# Substitutions in a minibinder for L-rhamnose mutarotase

The target is L-rhamnose mutarotase from Clostridia.

Target sequence: MRVGFKLKLKNENVQEEYKKRHDQLWPEMLEVLDKAGIKNYSIWNSGQDLFGYYEVEDLDYSDRVQAESEIVAKWNVYMQDLLESRVDDDSNVFPVKEAMDLMFYKK

Starting minibinder sequence: SPVEFNESPEEIERSKEIMREFFKKIIDLPKEEAKKEIREFKEENKKESEAFQYFLRLVAYVVLLHDRGGGSRHAAIRLMKKFGLA

Here is the predicted structure of the unmutated complex.
């Protein structure tokens, strides 16, 4: 399966820090991505918008591995200060994250 | 790099004790009630240490991600135990 998602930075001033944190991705996070079967993972930025893309054979397994991961939880909490939170979430726990539809693919 | 804190081990453990009590309070609440408790607790404790704020964010993340159902509750408890917060 091919997965596309969109996130939003709190502002454009955090672009460099967002990239720096990913350039220094924790080795344990890389291990979780491997366990989840995630391949060809890229994240793209334009202004405040972030666009993620990855490929996975079993999305339900991948989602479960990530949801139960201590490392993913720590990473997501670590990244909260750079990402815009959901408007309907008074606790500011989850970032704005939108699934995207695949409109075209050429192998 | 892992998140690092400047607080003493004793201050960190005290923050964890407070979070264990808070997790117990909110894990079985309906999602909207848990959100209300989290919002209020964050405001009451907004001047607490960086470690305290980090643990609070972990508790909130886990509770709201895994809320509902026995399976989600058990997964949340297992994860919080790994953090030393359950």
């Amino acid at each position: 399966m091919r997965v596309g998602f969109k996130l939003k930075l709190k502002n454009e001033n955090v672009q460099e820090e967002y990239k720096k944190r990913h350039d220094q991705l924790w080795p344990e996070m890389l291990e979780v991505l491997d366990k989840a079967g995630i391949k060809n993972y890229s994240i793209w930025n334009s202004g405040q918008d972030l666009f993620g893309y990855y490929e996975v054979e079993d999305l339900d397994y991948s989602d479960r591995v990530q949801a139960e991961s201590e490392i993913v939880a720590k990473w997501n909490v670590y990244m909260q200060d750079l990402l815009e939170s959901r408007v309907d979430d008074d606790s500011n726990v989850f970032p704005v994250k939108e699934a995207m539809d695949l409109m075209f693919y050429k192998k | 790099s892992p998140v690092e804190f400047n607080e003493s081990p004793e201050e960190i453990e005290r923050s964890k004790e407070i979070m264990r009590e808070f997790f117990k309070k909110i894990i079985d609440l309906p999602k909207e009630e848990a959100k209300k408790e989290i919002r209020e607790f964050k405001e009451e404790n907004k001047k607490e240490s960086e470690a305290f704020q980090y643990f609070l964010r972990l508790v909130a993340y886990v509770v709201l991600l895994h809320d509902r159902g026995g399976g989600s509750r058990h997964a949340a408890i297992r994860l919080m135990k790994k953090f030393g917060l359950a």

All structures and binding effects described here come from computation, not from measurement.

## Helices 4 and 2 of the binder

Step 1. Binder L79, in helix 4, rests against target E70. What does the substitution L79A do?

Prediction: It is predicted to impair binding, so the starting sequence remains the working design. A79 has no lasting contact with the target, although binder K82 gains a salt bridge to target E70. A methyl group is probably too short to reach the surface that leucine covers.

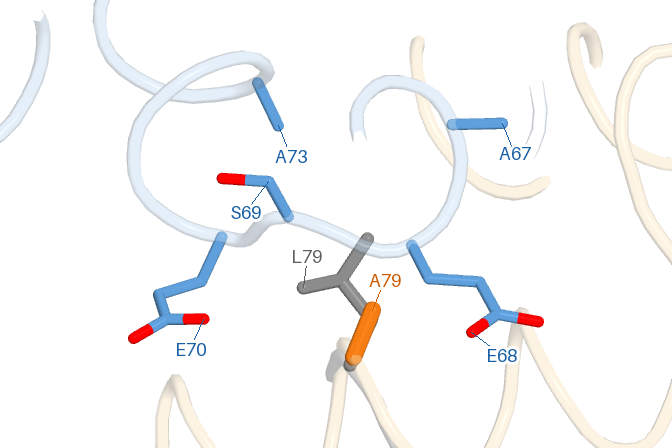
L79A is shown near target A67, E68, S69, E70 and A73, with the old side chain gray, the new one orange and target residues blue. Throughout, dashed lines are the polar contacts of just the one model drawn; only those that persist from model to model count as bonds in the text.

Step 2. In helix 2, binder R39 lies against target D90 and forms a salt bridge with it. How does R39K fare?

Prediction: Binding is predicted to stay about the same, and R39 is retained. Lysine keeps both interactions, suggesting that either positive side chain suits the aspartate. Elsewhere, binder A60 and A75 gain contact with target V93 and E68, respectively, while binder Y61 loses target V93 and binder L65 loses target F94.

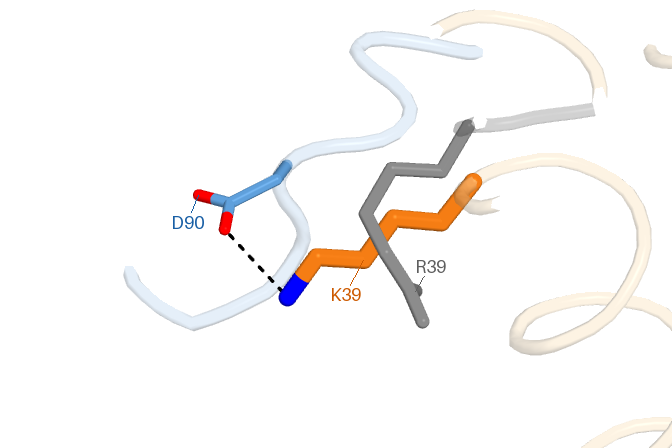
R39K is shown beside target D90.

Step 3. Binder K42, also in helix 2, donates a hydrogen bond to the backbone of target S91. What follows from K42R?

Prediction: No appreciable change in binding is predicted, so K42 stays. Arginine preserves the hydrogen bond and also leans on target S91, an extra contact that seems to add little.

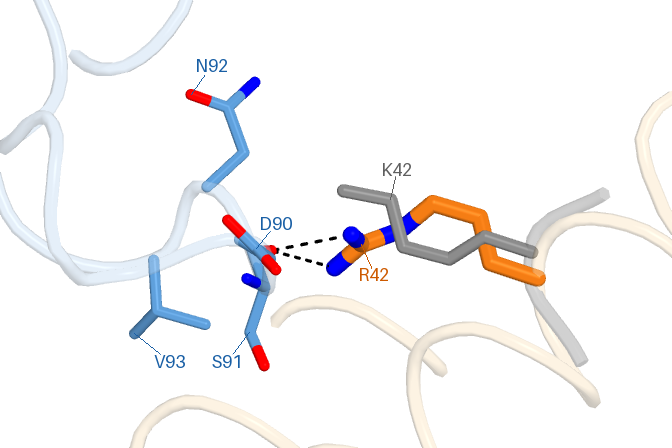
K42R appears with target D90, S91, N92 and V93.

Step 4. Binder L79 still sits against target E70. What is the effect of L79I?

Prediction: This substitution is predicted to improve binding, and it enters the working design. I79 touches target E68, S69 and E70, and binder A75 now meets target E68. Binder L58 loses target K74, and binder F83 loses target A73. Isoleucine matches leucine in size but branches closer to the backbone, a shape that may fit this stretch better.

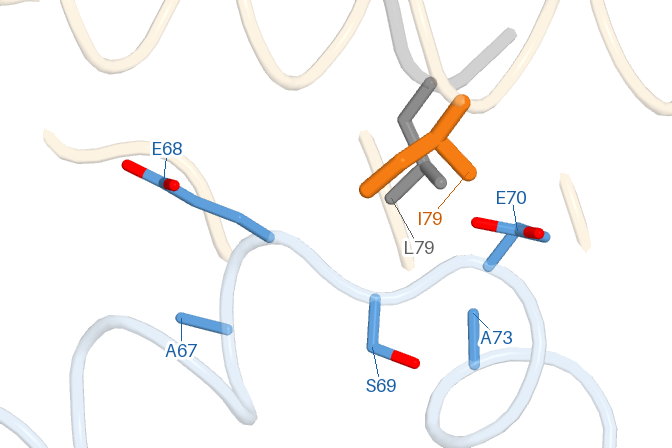
L79I is drawn among target A67, E68, S69, E70 and A73.

## Helix 3 and the N-terminus of the binder

Step 5. Binder A60, in helix 3, only grazes target V93. What happens with A60Y?

Prediction: A60Y is predicted to impair binding severely and is set aside. The variant cannot be placed reliably on the target, so its contacts are unknown. One plausible explanation is that the space beside the target loop carrying V93 admits a methyl group but not an aromatic ring.

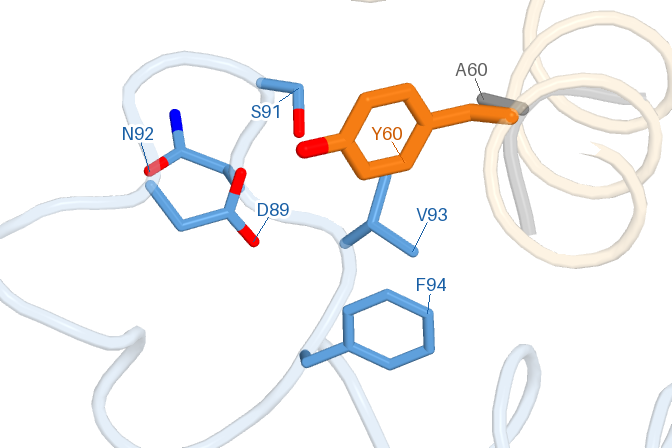
The A60Y variant is laid onto the earlier design's pose, with target D89, S91, N92, V93 and F94.

Step 6. About a turn earlier in the helix, binder R57 lies against target V77. How does R57Y compare with the working design?

Prediction: Tyrosine here is predicted to impair binding greatly, and R57 remains. No trustworthy arrangement of the complex emerges. A broad, rigid ring may be unable to bend out of the way as arginine can, though there are no contacts to confirm this.

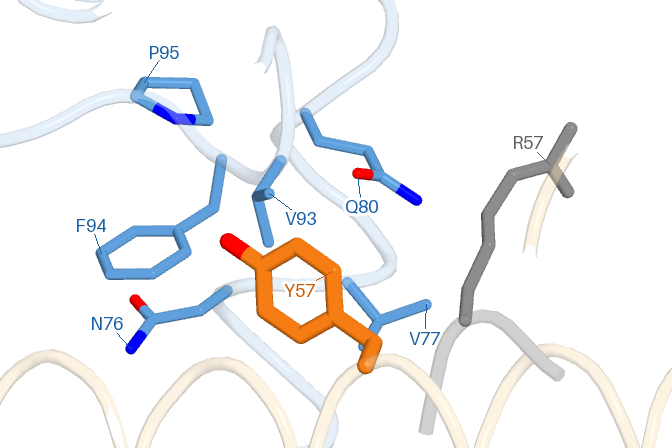
R57Y is shown with target N76, V77, Q80, V93, F94 and P95.

Step 7. At the binder's N-terminus, S1 makes only glancing contact with target W26 and K74 in the working design. What does S1Q do?

Prediction: Predicted binding is essentially unchanged, and S1 is kept. Glutamine forms a hydrogen bond to target K74. At a chain end, which is probably mobile and surrounded by water, such a bond may bring little net benefit.

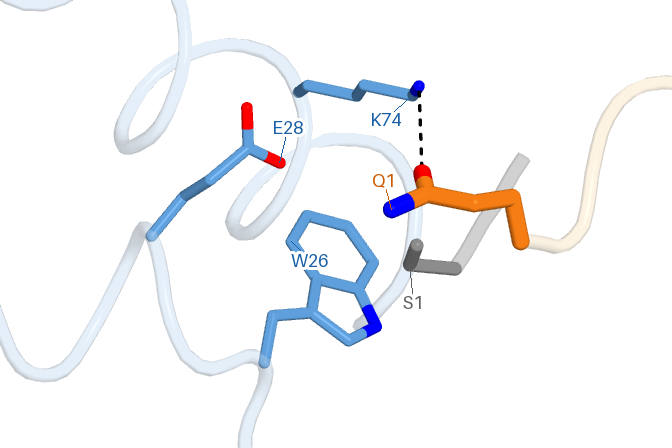
S1Q appears near target W26, E28 and K74.

Step 8. Back in helix 3, binder L65 touches target A67 and F94. What comes of L65Y?

Prediction: The substitution is predicted to impair binding, so leucine stays. Y65 keeps target F94 but trades target A67 for V93. The longer ring with its polar tip may fit this nonpolar spot less well than leucine does.

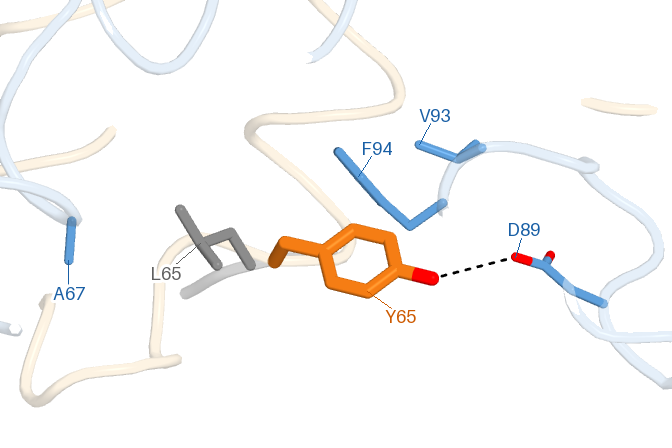
L65Y is drawn with target A67, D89, V93 and F94.

Step 9. Binder L58, in the same helix, rests on target V77. How does the design respond to L58F?

Prediction: L58F is predicted to impair binding sharply and is not carried forward. The ring reaches target A73 and K74 as well as V77, while binder L65 loses target A67. Touching more residues need not mean fitting better: the added bulk may disturb how helix 3 sits against the target helix.

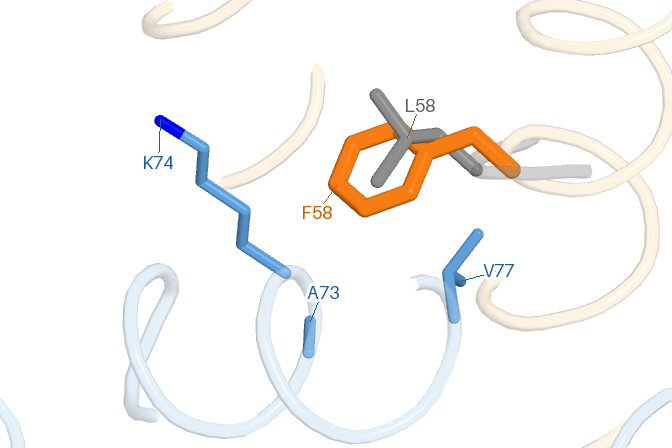
L58F is shown facing target A73, K74 and V77.

Step 10. Binder Y61, in helix 3, nestles among target A73, N76, V77, V93 and F94 and forms a hydrogen bond to N76. What is the result of Y61G?

Prediction: Glycine is predicted to impair binding severely, and Y61 stays. The modelled complex has no dependable arrangement. Tyrosine bridges a target helix and loop, so removing it probably empties the center of the interface. Glycine may also destabilize the binder's helix.

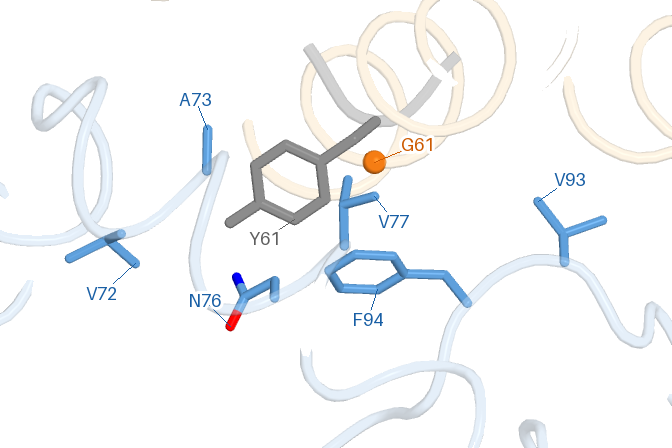
Y61G is drawn among target V72, A73, N76, V77, V93 and F94.

## Binder segments on either side of helix 3

Step 11. Binder I38, in helix 2, just brushes target S91. What does I38M do?

Prediction: It is predicted to impair binding greatly, so I38 is retained. M38 makes no stable target contact. Binder Y61 loses target V77 and V93, and binder L64 also loses V93. Meanwhile, binder V3 meets target K74, and binder K35 touches target S91 and forms a salt bridge with target D89. The effect looks indirect, perhaps arising from altered packing within the binder that shifts helix 3.

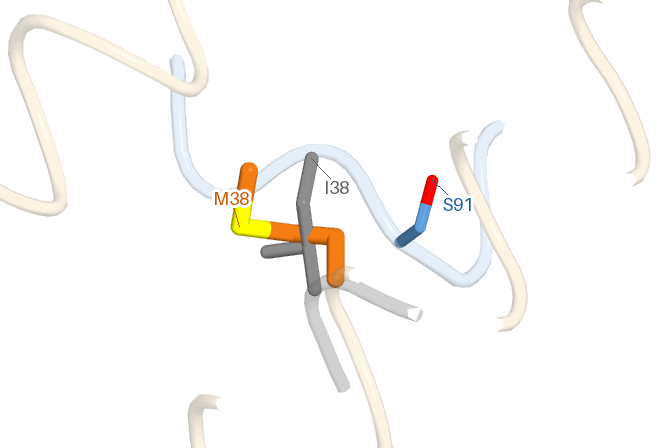
I38M is shown with target S91.

Step 12. Binder F83, in helix 4, lies against target E70 and K74. How does F83L fare?

Prediction: F83L is predicted to improve binding substantially, and it joins L79I in the working design. Leucine touches the same target residues. Elsewhere, binder V3 and Y54 gain contact with target Y78, and Y54 forms a hydrogen bond to the backbone of target K74. Binder A75 loses target E68, and binder I79 loses target S69. The smaller side chain may let the binder settle more comfortably along the target helix.

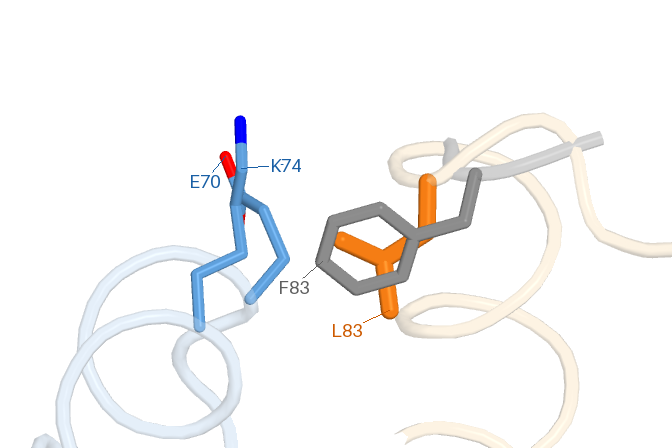
F83L appears beside target E70 and K74.

Step 13. Binder G71, in the loop between helices 3 and 4, has no persistent contact with the target. What is the effect of G71V?

Prediction: Valine is predicted to improve binding, and the working design becomes L79I+F83L+G71V. V71 rests against target A67 and E68. Binder A75 regains target E68, while binder L65 loses target A67. A compact nonpolar side chain likely covers surface that glycine cannot reach.

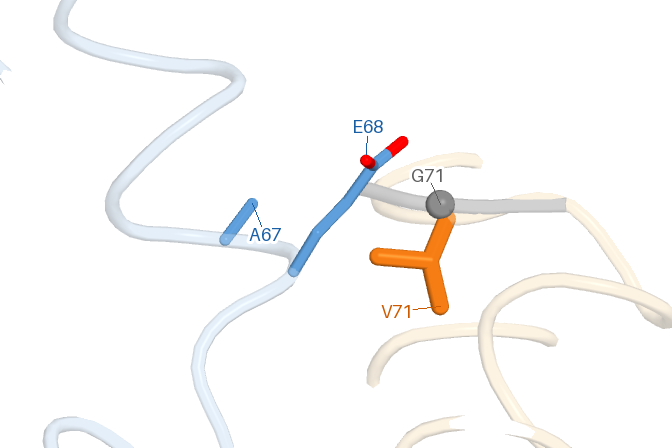
G71V is shown next to target A67 and E68.

## Binder positions near target V77 and D89

Step 14. Binder R57, in helix 3, still leans on target V77. What happens with R57K?

Prediction: Binding is predicted to remain much as it is, and R57 stays. Lysine also touches target V77, presumably because both residues offer a flexible hydrocarbon stem.

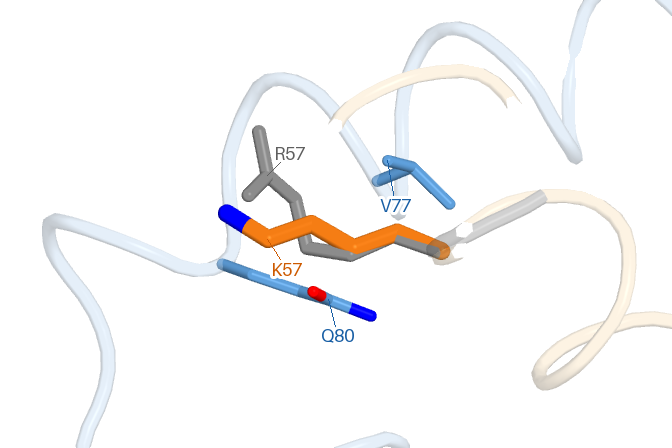
R57K is drawn with target V77 and Q80.

Step 15. Binder Y54, in helix 3, contacts target K74, V77 and Y78 and donates a hydrogen bond to the backbone of K74. What follows from Y54M?

Prediction: The substitution is predicted to leave binding about the same, so Y54 is kept. Methionine holds no steady contact with the target. The contacts do not explain why giving up the tyrosine's interactions costs so little.

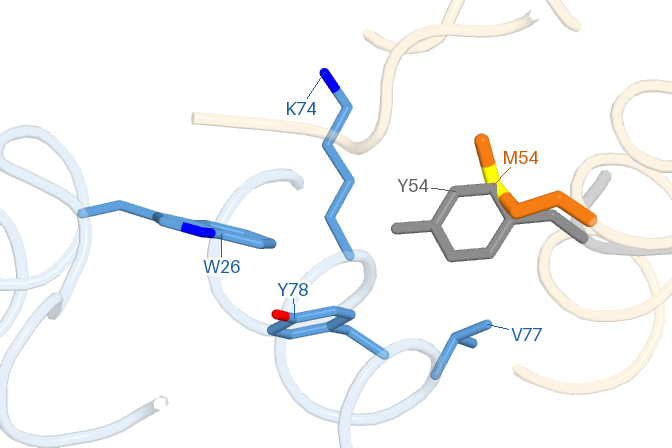
Y54M is shown near target W26, K74, V77 and Y78.

Step 16. Binder E32, in helix 2, makes no lasting contact with the target. What does E32Y do?

Prediction: Little change in binding is predicted, and E32 remains. Tyrosine does not engage the target either, probably because the position lies outside the interface. Binder S1 loses its backbone hydrogen bond to target W26, at no evident cost.

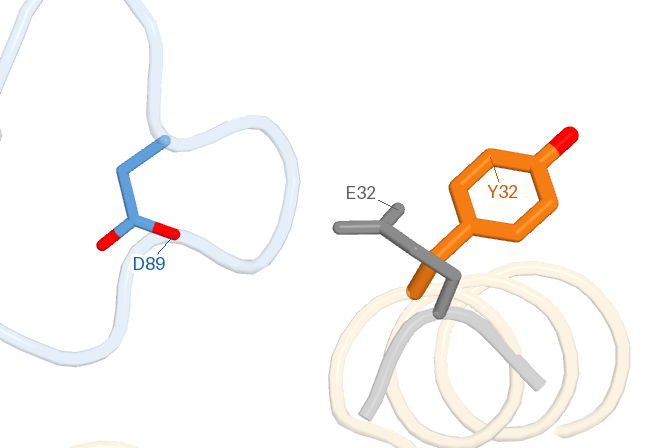
E32Y appears with target D89.

Step 17. With binder R57 lying against target V77, how does R57G compare with the working design?

Prediction: R57G is predicted to make little difference to binding and is not adopted. Glycine scarcely reaches target V77, so the arginine's contact appears dispensable. Since lysine is also tolerated, the earlier R57Y result more likely reflects the added ring than the missing arginine.

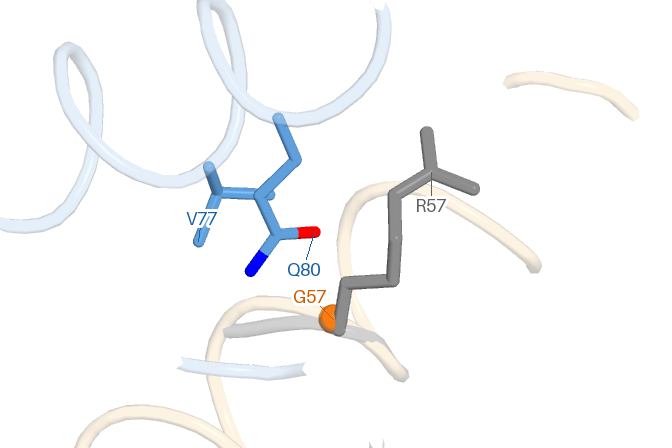
R57G is shown beside target V77 and Q80.

## The whole interface

The best design overall is L79I+F83L+G71V. Together these substitutions are predicted to improve binding greatly over the start, and the interface is modelled with confidence.

Final sequence: SPVEFNESPEEIERSKEIMREFFKKIIDLPKEEAKKEIREFKEENKKESEAFQYFLRLVAYVVLLHDRGGVSRHAAIRIMKKLGLA

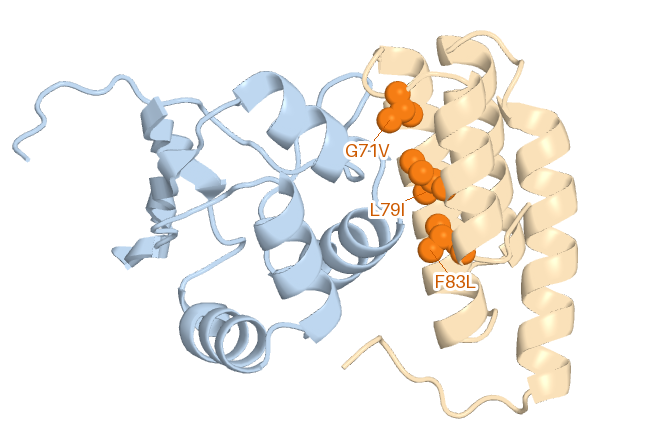
The whole final complex is shown with the target pale blue, the binder pale orange and the side chains that differ from the start as orange spheres.

The predictions favor a binder whose helix 3 spans the target helix around A73 to V77 and the target loop at V93 and F94. Binder Y61 sits at the center, supplying an aromatic ring and a hydrogen bond to target N76. Beside it, leucine is preferred to the aromatic residues tried at binder positions 58 and 65.

Along target A67 to K74, the predictions favor branched aliphatic side chains on the binder: valine over glycine at 71, isoleucine over leucine or alanine at 79, and especially leucine over phenylalanine at 83. Binder positions 1, 32, 39, 42 and 54 accept the substitutions tried without predicted gain, and position 57 accepts lysine or glycine.

The changes to avoid in the binder, by these predictions, are new aromatic rings at 57, 58, 60 and 65, removal of the Y61 side chain, shortening to alanine at 79, and methionine in place of I38, even though that residue hardly meets the target.